Tuning a minibinder against a ubiquitin-like domain

The target is a ubiquitin-like domain-containing protein from a Gemmatimonadaceae bacterium.

Target sequence: MTSIPFVQSLRTTRDVIRVGDANGAALYVRVEVPDVWDVVRVAASPDASVQSVKSAALAELVPGAEERAWVIKLRGFEVLDESRSLTQAGAVNGTIFLLTHRRRRAVK

Starting binder sequence: DDEELMEALKDSYEEQLEKDGDIDREPFALQFVKDHGFSDKVYKAVEKAFKKVFPDDMSMKNFALLIIATIREAESQ

A model of the two together, with the target as the first chain:
């Protein structure tokens, strides 16, 4: 049986990152970043852009990242137009974004 | 040995998250334990541990550490 103090040492101490004007309804989403084995929780205005969520996650987990080298995905598909709002991209409360380093391949 | 188990957990979790986009950490942990042939005693220990813990606020690495620690504790008892 794993002890309570050990389990608590595993919890993140990060506050939820706020994006946009979340005074009204906010979407609570997670951005999983497998490249660094970490996650952030984000409270965002539904009108906030996917780009703003991506930038916030990178600033926290991958400081100094070249944003163009990273891909944010929703439900297994890259969000190609990151200027779309979270709602336009299909995010809902509880959505998990996957944010990972882009791999370049030779173009045929 | 624990390094191999950590890598297997990482690979399985990343694969499922990439494919499905929505992942429940408790069912993932239970399926992993079943798939890797751990005893029913271990399975029940993992099930019980995750009833008391809300692992959604853990990093992917720390979630894997919790699974391994739970497995090891159950095997030692």

All structures and outcomes here are computed, so every statement about binding is a prediction from a model and not a measurement.

The starting binder is our template, the design to beat. The first step puts lysine in place of its Arg25, a second-helix residue that forms a salt bridge with the target's Glu32 and lies near the target's Arg30. The substitution is predicted to be deleterious. The model cannot place this variant reliably, so any reason is tentative, but lysine may reach Glu32 less well than arginine's longer, forked side chain.

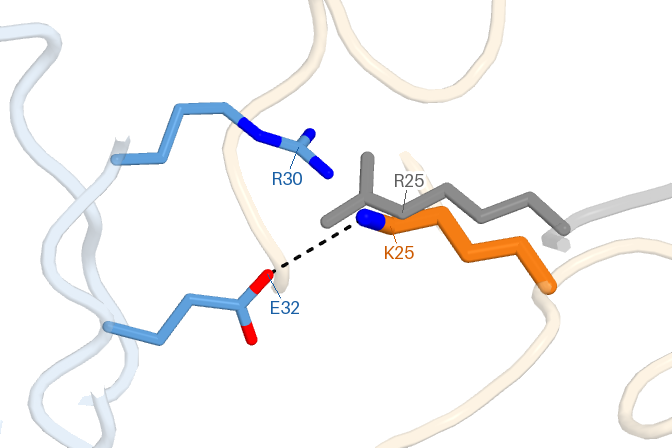
Lysine in place of Arg25 near Arg30 and Glu32, with the old side chain gray, the new one orange and target residues blue. Throughout, dashed lines are the polar contacts of just the one model drawn; the text follows the consensus of the predictions, so the two can differ.

Next comes isoleucine in place of Val53, a loop residue resting on the target's Val7. The predicted effect is neutral. Isoleucine keeps that contact, and the binder's Tyr13 gains a hydrogen bond to the target's Glu32. The extra carbon seems tolerated without being useful, and the template stays.

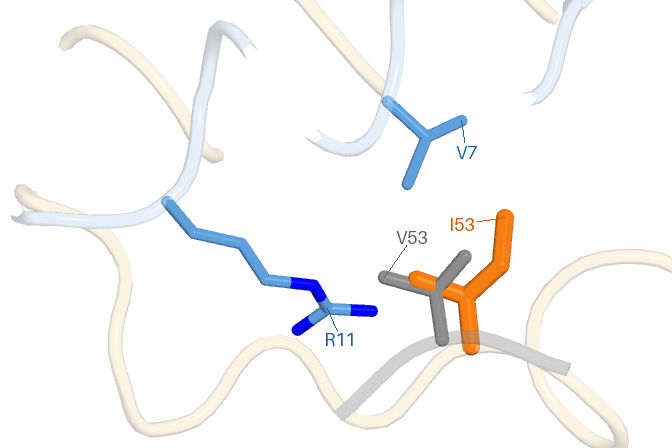
Isoleucine in place of Val53, with target Val7 and Arg11.

Two substitutions follow in the fourth helix: phenylalanine in place of Leu66, which touches the target's Thr2 and Leu10, and tyrosine in place of Ala69, which touches its Phe6. This variant is predicted to bind more weakly. Its position on the target is uncertain; two added rings may crowd this face, though neither can be blamed alone.

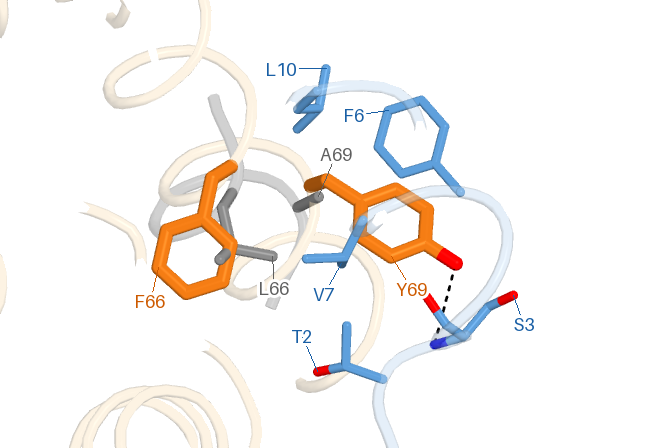
Phenylalanine in place of Leu66 and tyrosine in place of Ala69, with target Thr2, Phe6, Val7 and Leu10.

Further along that helix, alanine goes in place of Glu73, which hydrogen-bonds to the target's Met1 and Thr2. The change is predicted to be neutral, although the modeled complex is unreliable. Bonds to a chain end, which is often mobile, may be worth little. Glu73 stays.

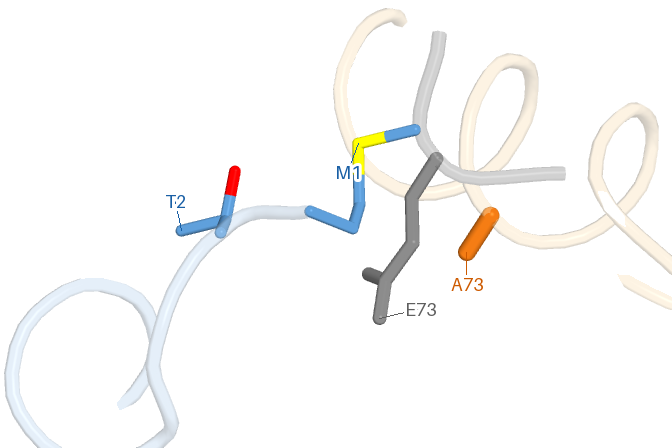
Alanine in place of Glu73, with target Met1 and Thr2.

The next step combines phenylalanine in place of Met58, glutamate in place of Ser59 and glutamine in place of Ala69. The old residues, two in a loop and one in the fourth helix, touch the target's Leu10, Asp38 and Phe6, respectively. The predicted effect is negative, and no dependable arrangement emerges. An acid beside Asp38 could be repelled, but the added bulk at the other sites is also suspect.

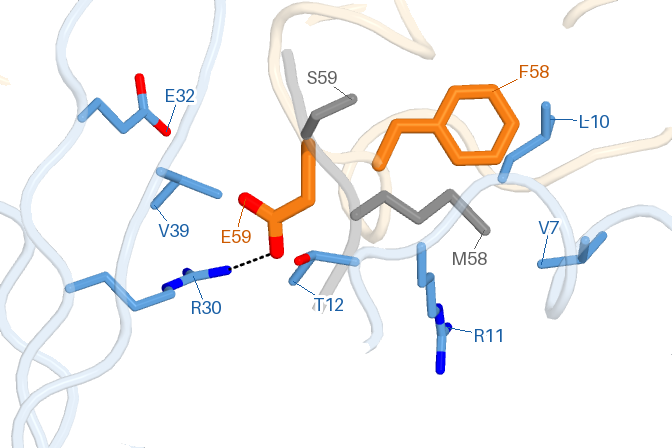
Phenylalanine in place of Met58 and glutamate in place of Ser59, with target residues including Leu10, Arg11 and Val39.

In the first helix, arginine goes in place of Lys10, which lies against the target's Trp37. The variant is predicted to bind much more tightly and becomes the template. Arg10 keeps the Trp37 contact, adds one with the target's Pro34 and hydrogen-bonds to that proline's backbone. Its flat guanidinium group probably suits these rings better than lysine's small amine. The binder's Tyr13 and Glu14 also gain contacts with the target's Glu32 and Leu98, while a few others lapse.

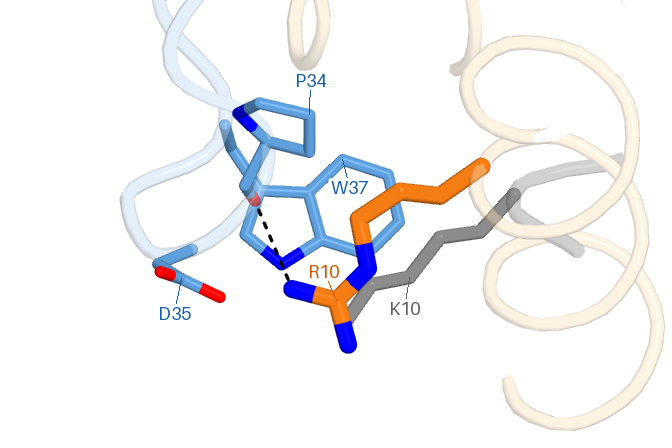
Arginine in place of Lys10, with target Pro34, Asp35 and Trp37.

Now valine goes in place of Arg10, threonine in place of Glu14 and glutamate in place of Met60. All three old residues touch the target's Pro34; Arg10 and Met60 also meet its Trp37, and Glu14 its Leu98. The combination is predicted to be strongly deleterious. The model finds no convincing fit, but shortening two side chains and adding a charge could plausibly spoil the packing around this nonpolar patch.

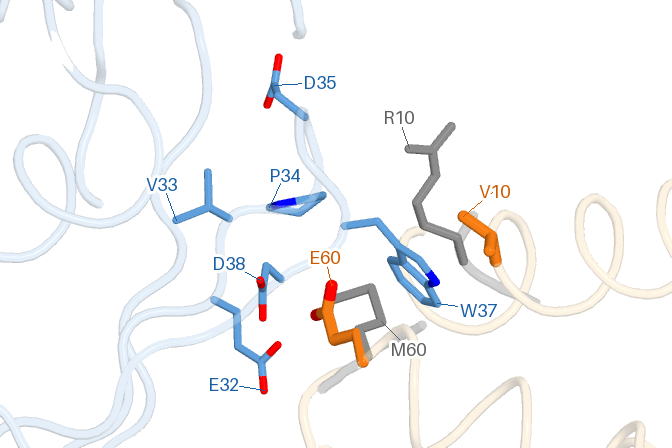
Valine in place of Arg10 and glutamate in place of Met60, with target residues including Pro34, Trp37 and Asp38.

Arginine is then tried in place of Lys61, a fourth-helix residue that leans on the target's Trp37 and shares a backbone hydrogen bond with it. Predicted binding is about the same. Both contacts persist, suggesting that either long, basic side chain can serve, and the template is unchanged.

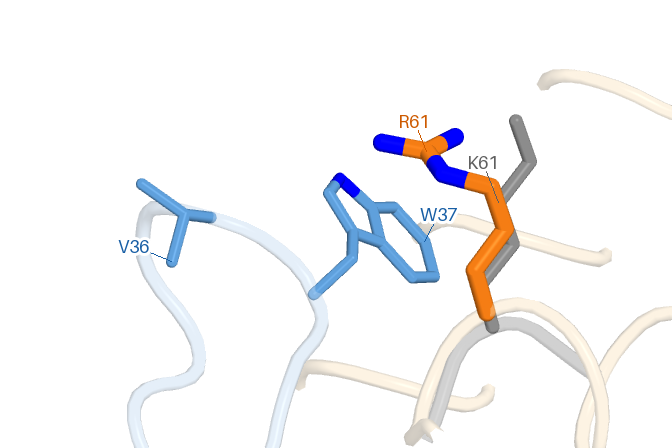
Arginine in place of Lys61, with target Val36 and Trp37.

Arginine in place of Lys61 returns, joined by leucine in place of Met60 and phenylalanine in place of Leu17. The first two sites meet the target's Trp37, with Met60 also on Pro34, while Leu17 in the first helix touches the target's Glu32 and Ile96. The trio is predicted to bind more weakly. Positions 60 and 61 keep their contacts and Phe17 adds the target's Leu98, but the binder's Glu14 loses Leu98 and its Ala69 loses the target's Phe6. The ring may be nudging the binder out of place.

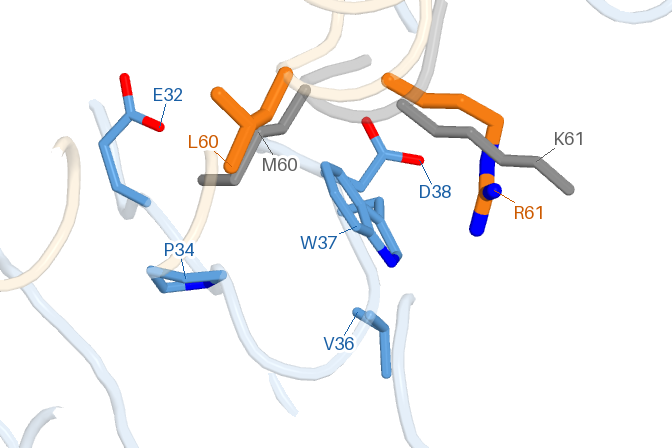
Leucine in place of Met60 and arginine in place of Lys61, with target residues including Pro34, Val36 and Trp37.

The following step uses just leucine in place of Met60 and arginine in place of Lys61, at the same sites against the target's Pro34 and Trp37. The predicted effect is positive, and both enter the template. Their contacts are unchanged and so do not explain the gain. Since Arg61 alone was neutral, leucine probably matters, alone or with it, perhaps by packing more firmly than flexible methionine. The comparison also points to Phe17 as the previous step's liability.

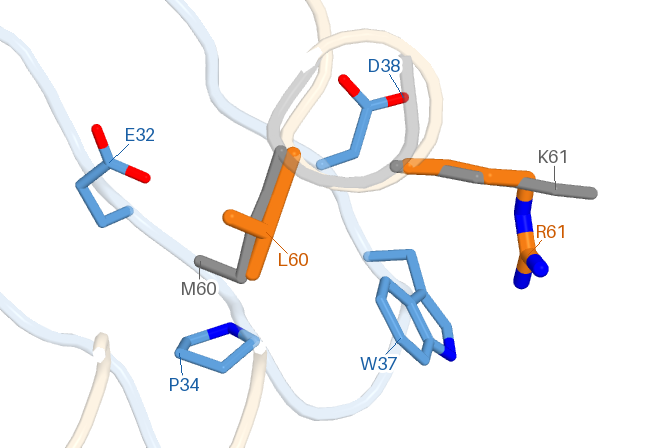
Leucine in place of Met60 and arginine in place of Lys61, with target Glu32, Pro34, Trp37 and Asp38.

Alanine in place of Glu26, in the second helix, is paired with tyrosine in place of Phe38, in a loop. Neither old residue has a lasting contact with the target. The pair is predicted to be neutral and is not kept. The new residues stay clear of the target too, which probably explains the result.

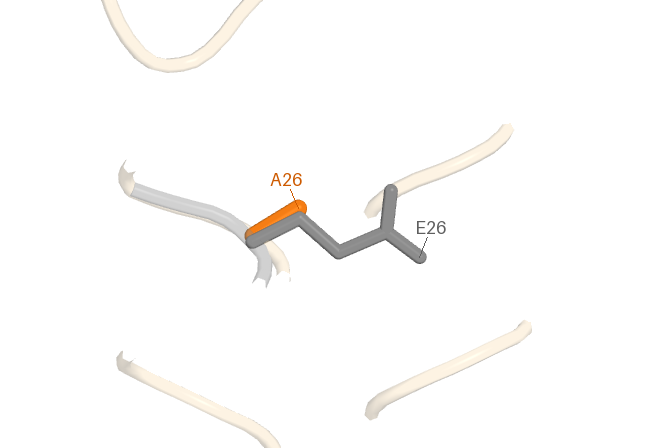
Alanine in place of Glu26, with no target residue near enough to draw.

Another step brings leucine in place of Glu7, glycine in place of Ala29 and isoleucine in place of Leu65. Glu7, in the first helix, only grazes the target's Trp37; Ala29 has no steady contact; and Leu65 brushes the target's Leu10. The set is predicted to be beneficial, and all three join the template. Leu7 now packs against Trp37, while Gly29 stays clear and Ile65 remains peripheral. The binder's Lys52 gains hydrogen bonds to the target's Thr2 and Gln8, and Arg10 loses its bond to Pro34. A nonpolar side chain beside the tryptophan is an appealing explanation, but no variant isolates it.

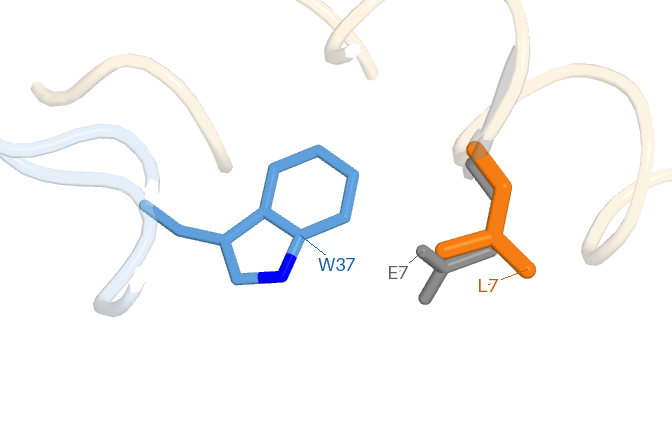
Leucine in place of Glu7, with target Trp37.

Glutamine then goes in place of Lys52, a third-helix residue that touches the target's Val7 and hydrogen-bonds to its Thr2 and Gln8. The predicted effect is neutral, so lysine stays. Only the backbone bond to Gln8 survives, while the binder's Asp56 forms a salt bridge with the target's Arg30. The lysine's contacts appear dispensable or easily offset.

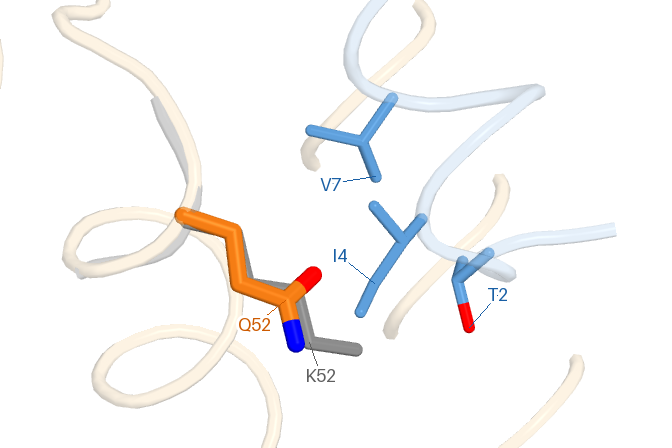
Glutamine in place of Lys52, with target Thr2, Ile4 and Val7.

Next is glutamine in place of Arg61, whose side chain and backbone both engage the target's Trp37. This variant is predicted to bind much more weakly. Its placement is doubtful, but with lysine and arginine both workable here, length or positive charge may be what counts. Cations often pair well with tryptophan rings.

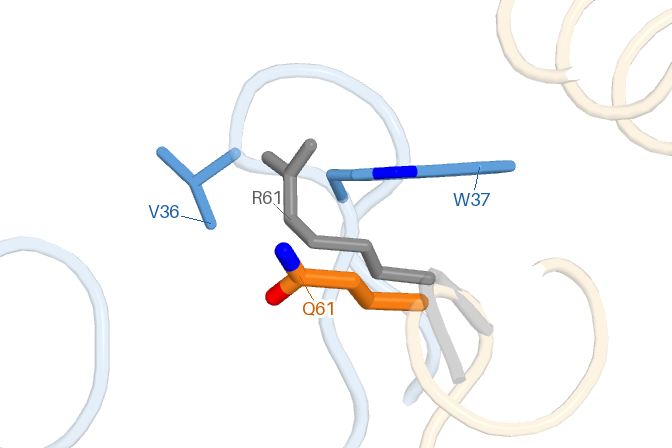
Glutamine in place of Arg61, with target Val36 and Trp37.

Valine is tried in place of both Leu60, which contacts the target's Pro34 and Trp37, and Leu66, which now contacts its Val7 and Leu10. The predicted effect is strongly negative. Val60 loses Pro34 and the backbone bond to Trp37, Val66 loses Val7, and several other contacts go too. Valine is probably too short to bridge these surfaces, though the two effects cannot be separated.

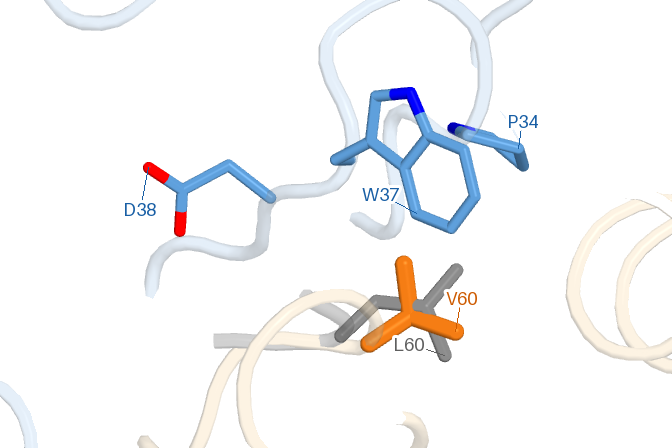
Valine in place of Leu60, with target Pro34, Trp37 and Asp38.

Back in the first helix, phenylalanine goes in place of Met6 and aspartate in place of Glu14. Met6 touches the target's Trp37, while Glu14 lies on its Pro34 and Leu98 and forms salt bridges with its Arg104 and Arg105. The pair is predicted to be strongly deleterious, with no trustworthy model of the complex. Aspartate may fall short of the arginines, or the rigid ring may crowd Trp37.

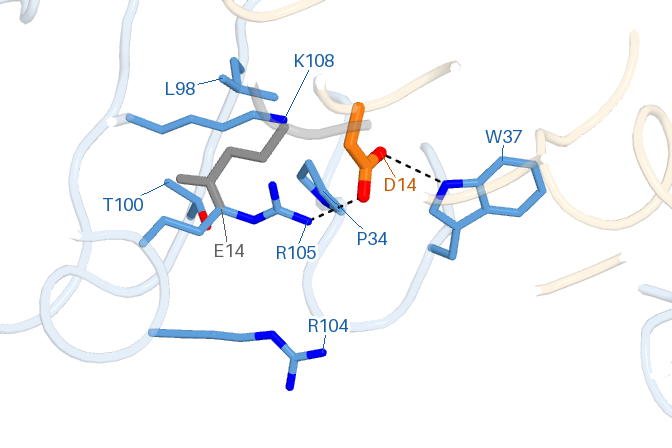
Aspartate in place of Glu14, with target residues including Pro34, Leu98, Arg104 and Arg105.

Leucine in place of Arg10 comes together with histidine in place of Leu66. Arg10 covers the target's Pro34 and Trp37, close to its similarly charged Arg104, and Leu66 spans its Val7 and Leu10. Predicted binding is much weaker. The binder's Leu10 still touches both rings, but His66 loses Val7, and Lys52 loses its hydrogen bonds. A polar ring may suit that greasy site poorly, and leucine may be an incomplete stand-in for arginine.

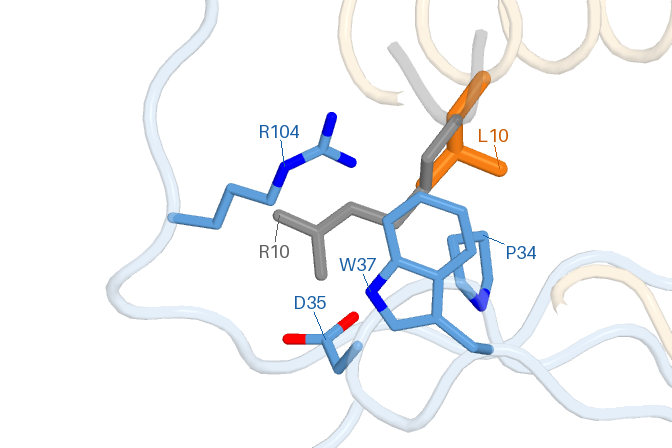
Leucine in place of Arg10, with target Pro34, Asp35, Trp37 and Arg104.

Valine goes in place of Arg61, again at the contact with the target's Trp37. The substitution is predicted to be deleterious. Val61 keeps both the packing and the backbone bond, although the binder's Lys52 loses its bonds to the target's Thr2 and Gln8. The result fits a preference for a long cation, but the contacts do not show why glutamine costs more than valine.

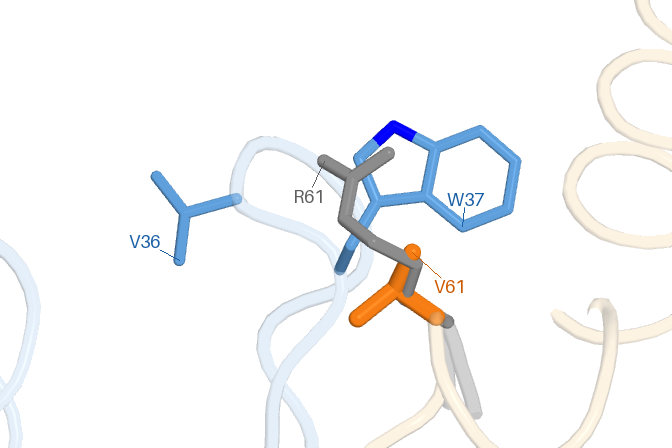
Valine in place of Arg61, with target Val36 and Trp37.

The best design is the current template, carrying Leu7, Arg10, Gly29, Leu60, Arg61 and Ile65. It has a confidently modeled interface and is predicted to bind much more tightly than the starting binder.

Final binder sequence: DDEELMLALRDSYEEQLEKDGDIDREPFGLQFVKDHGFSDKVYKAVEKAFKKVFPDDMSLRNFAILIIATIREAESQ

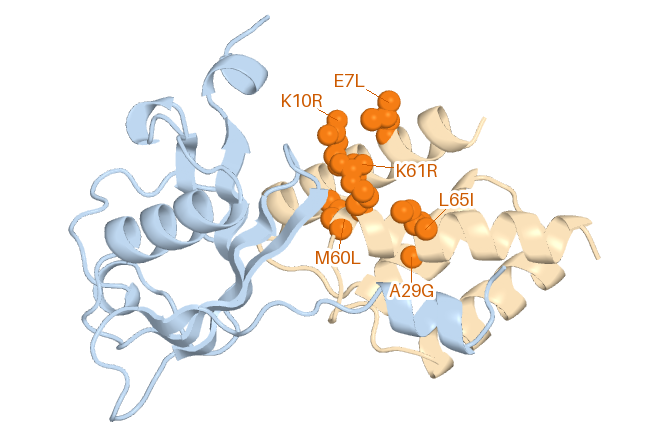
The final complex, with the target pale blue, the binder pale orange and side chains that differ from the start as orange spheres.

Above all, the predictions favor surrounding the target's Trp37 and neighboring Pro34. On the binder, that means arginine at 10, a long basic residue at 61, leucine at 60, and probably nonpolar support at 6 and 7. The binder's Leu66 covers a second patch at the target's Val7 and Leu10, with small Ala69 against Phe6. Salt bridges complete the interface, joining binder Glu14 to target Arg104 and Arg105, Glu18 to Lys73, Arg25 to Glu32, and Asp57 to Arg11.

The predictions disfavor glutamine or valine at binder position 61, lysine at 25 and phenylalanine at 17. With less certainty, because the substitutions came in groups, they also argue against shortening the side chains at 10, 14, 60 or 66, putting an acid at 59 or 60, and adding rings or bulk at 6, 58, 66 or 69.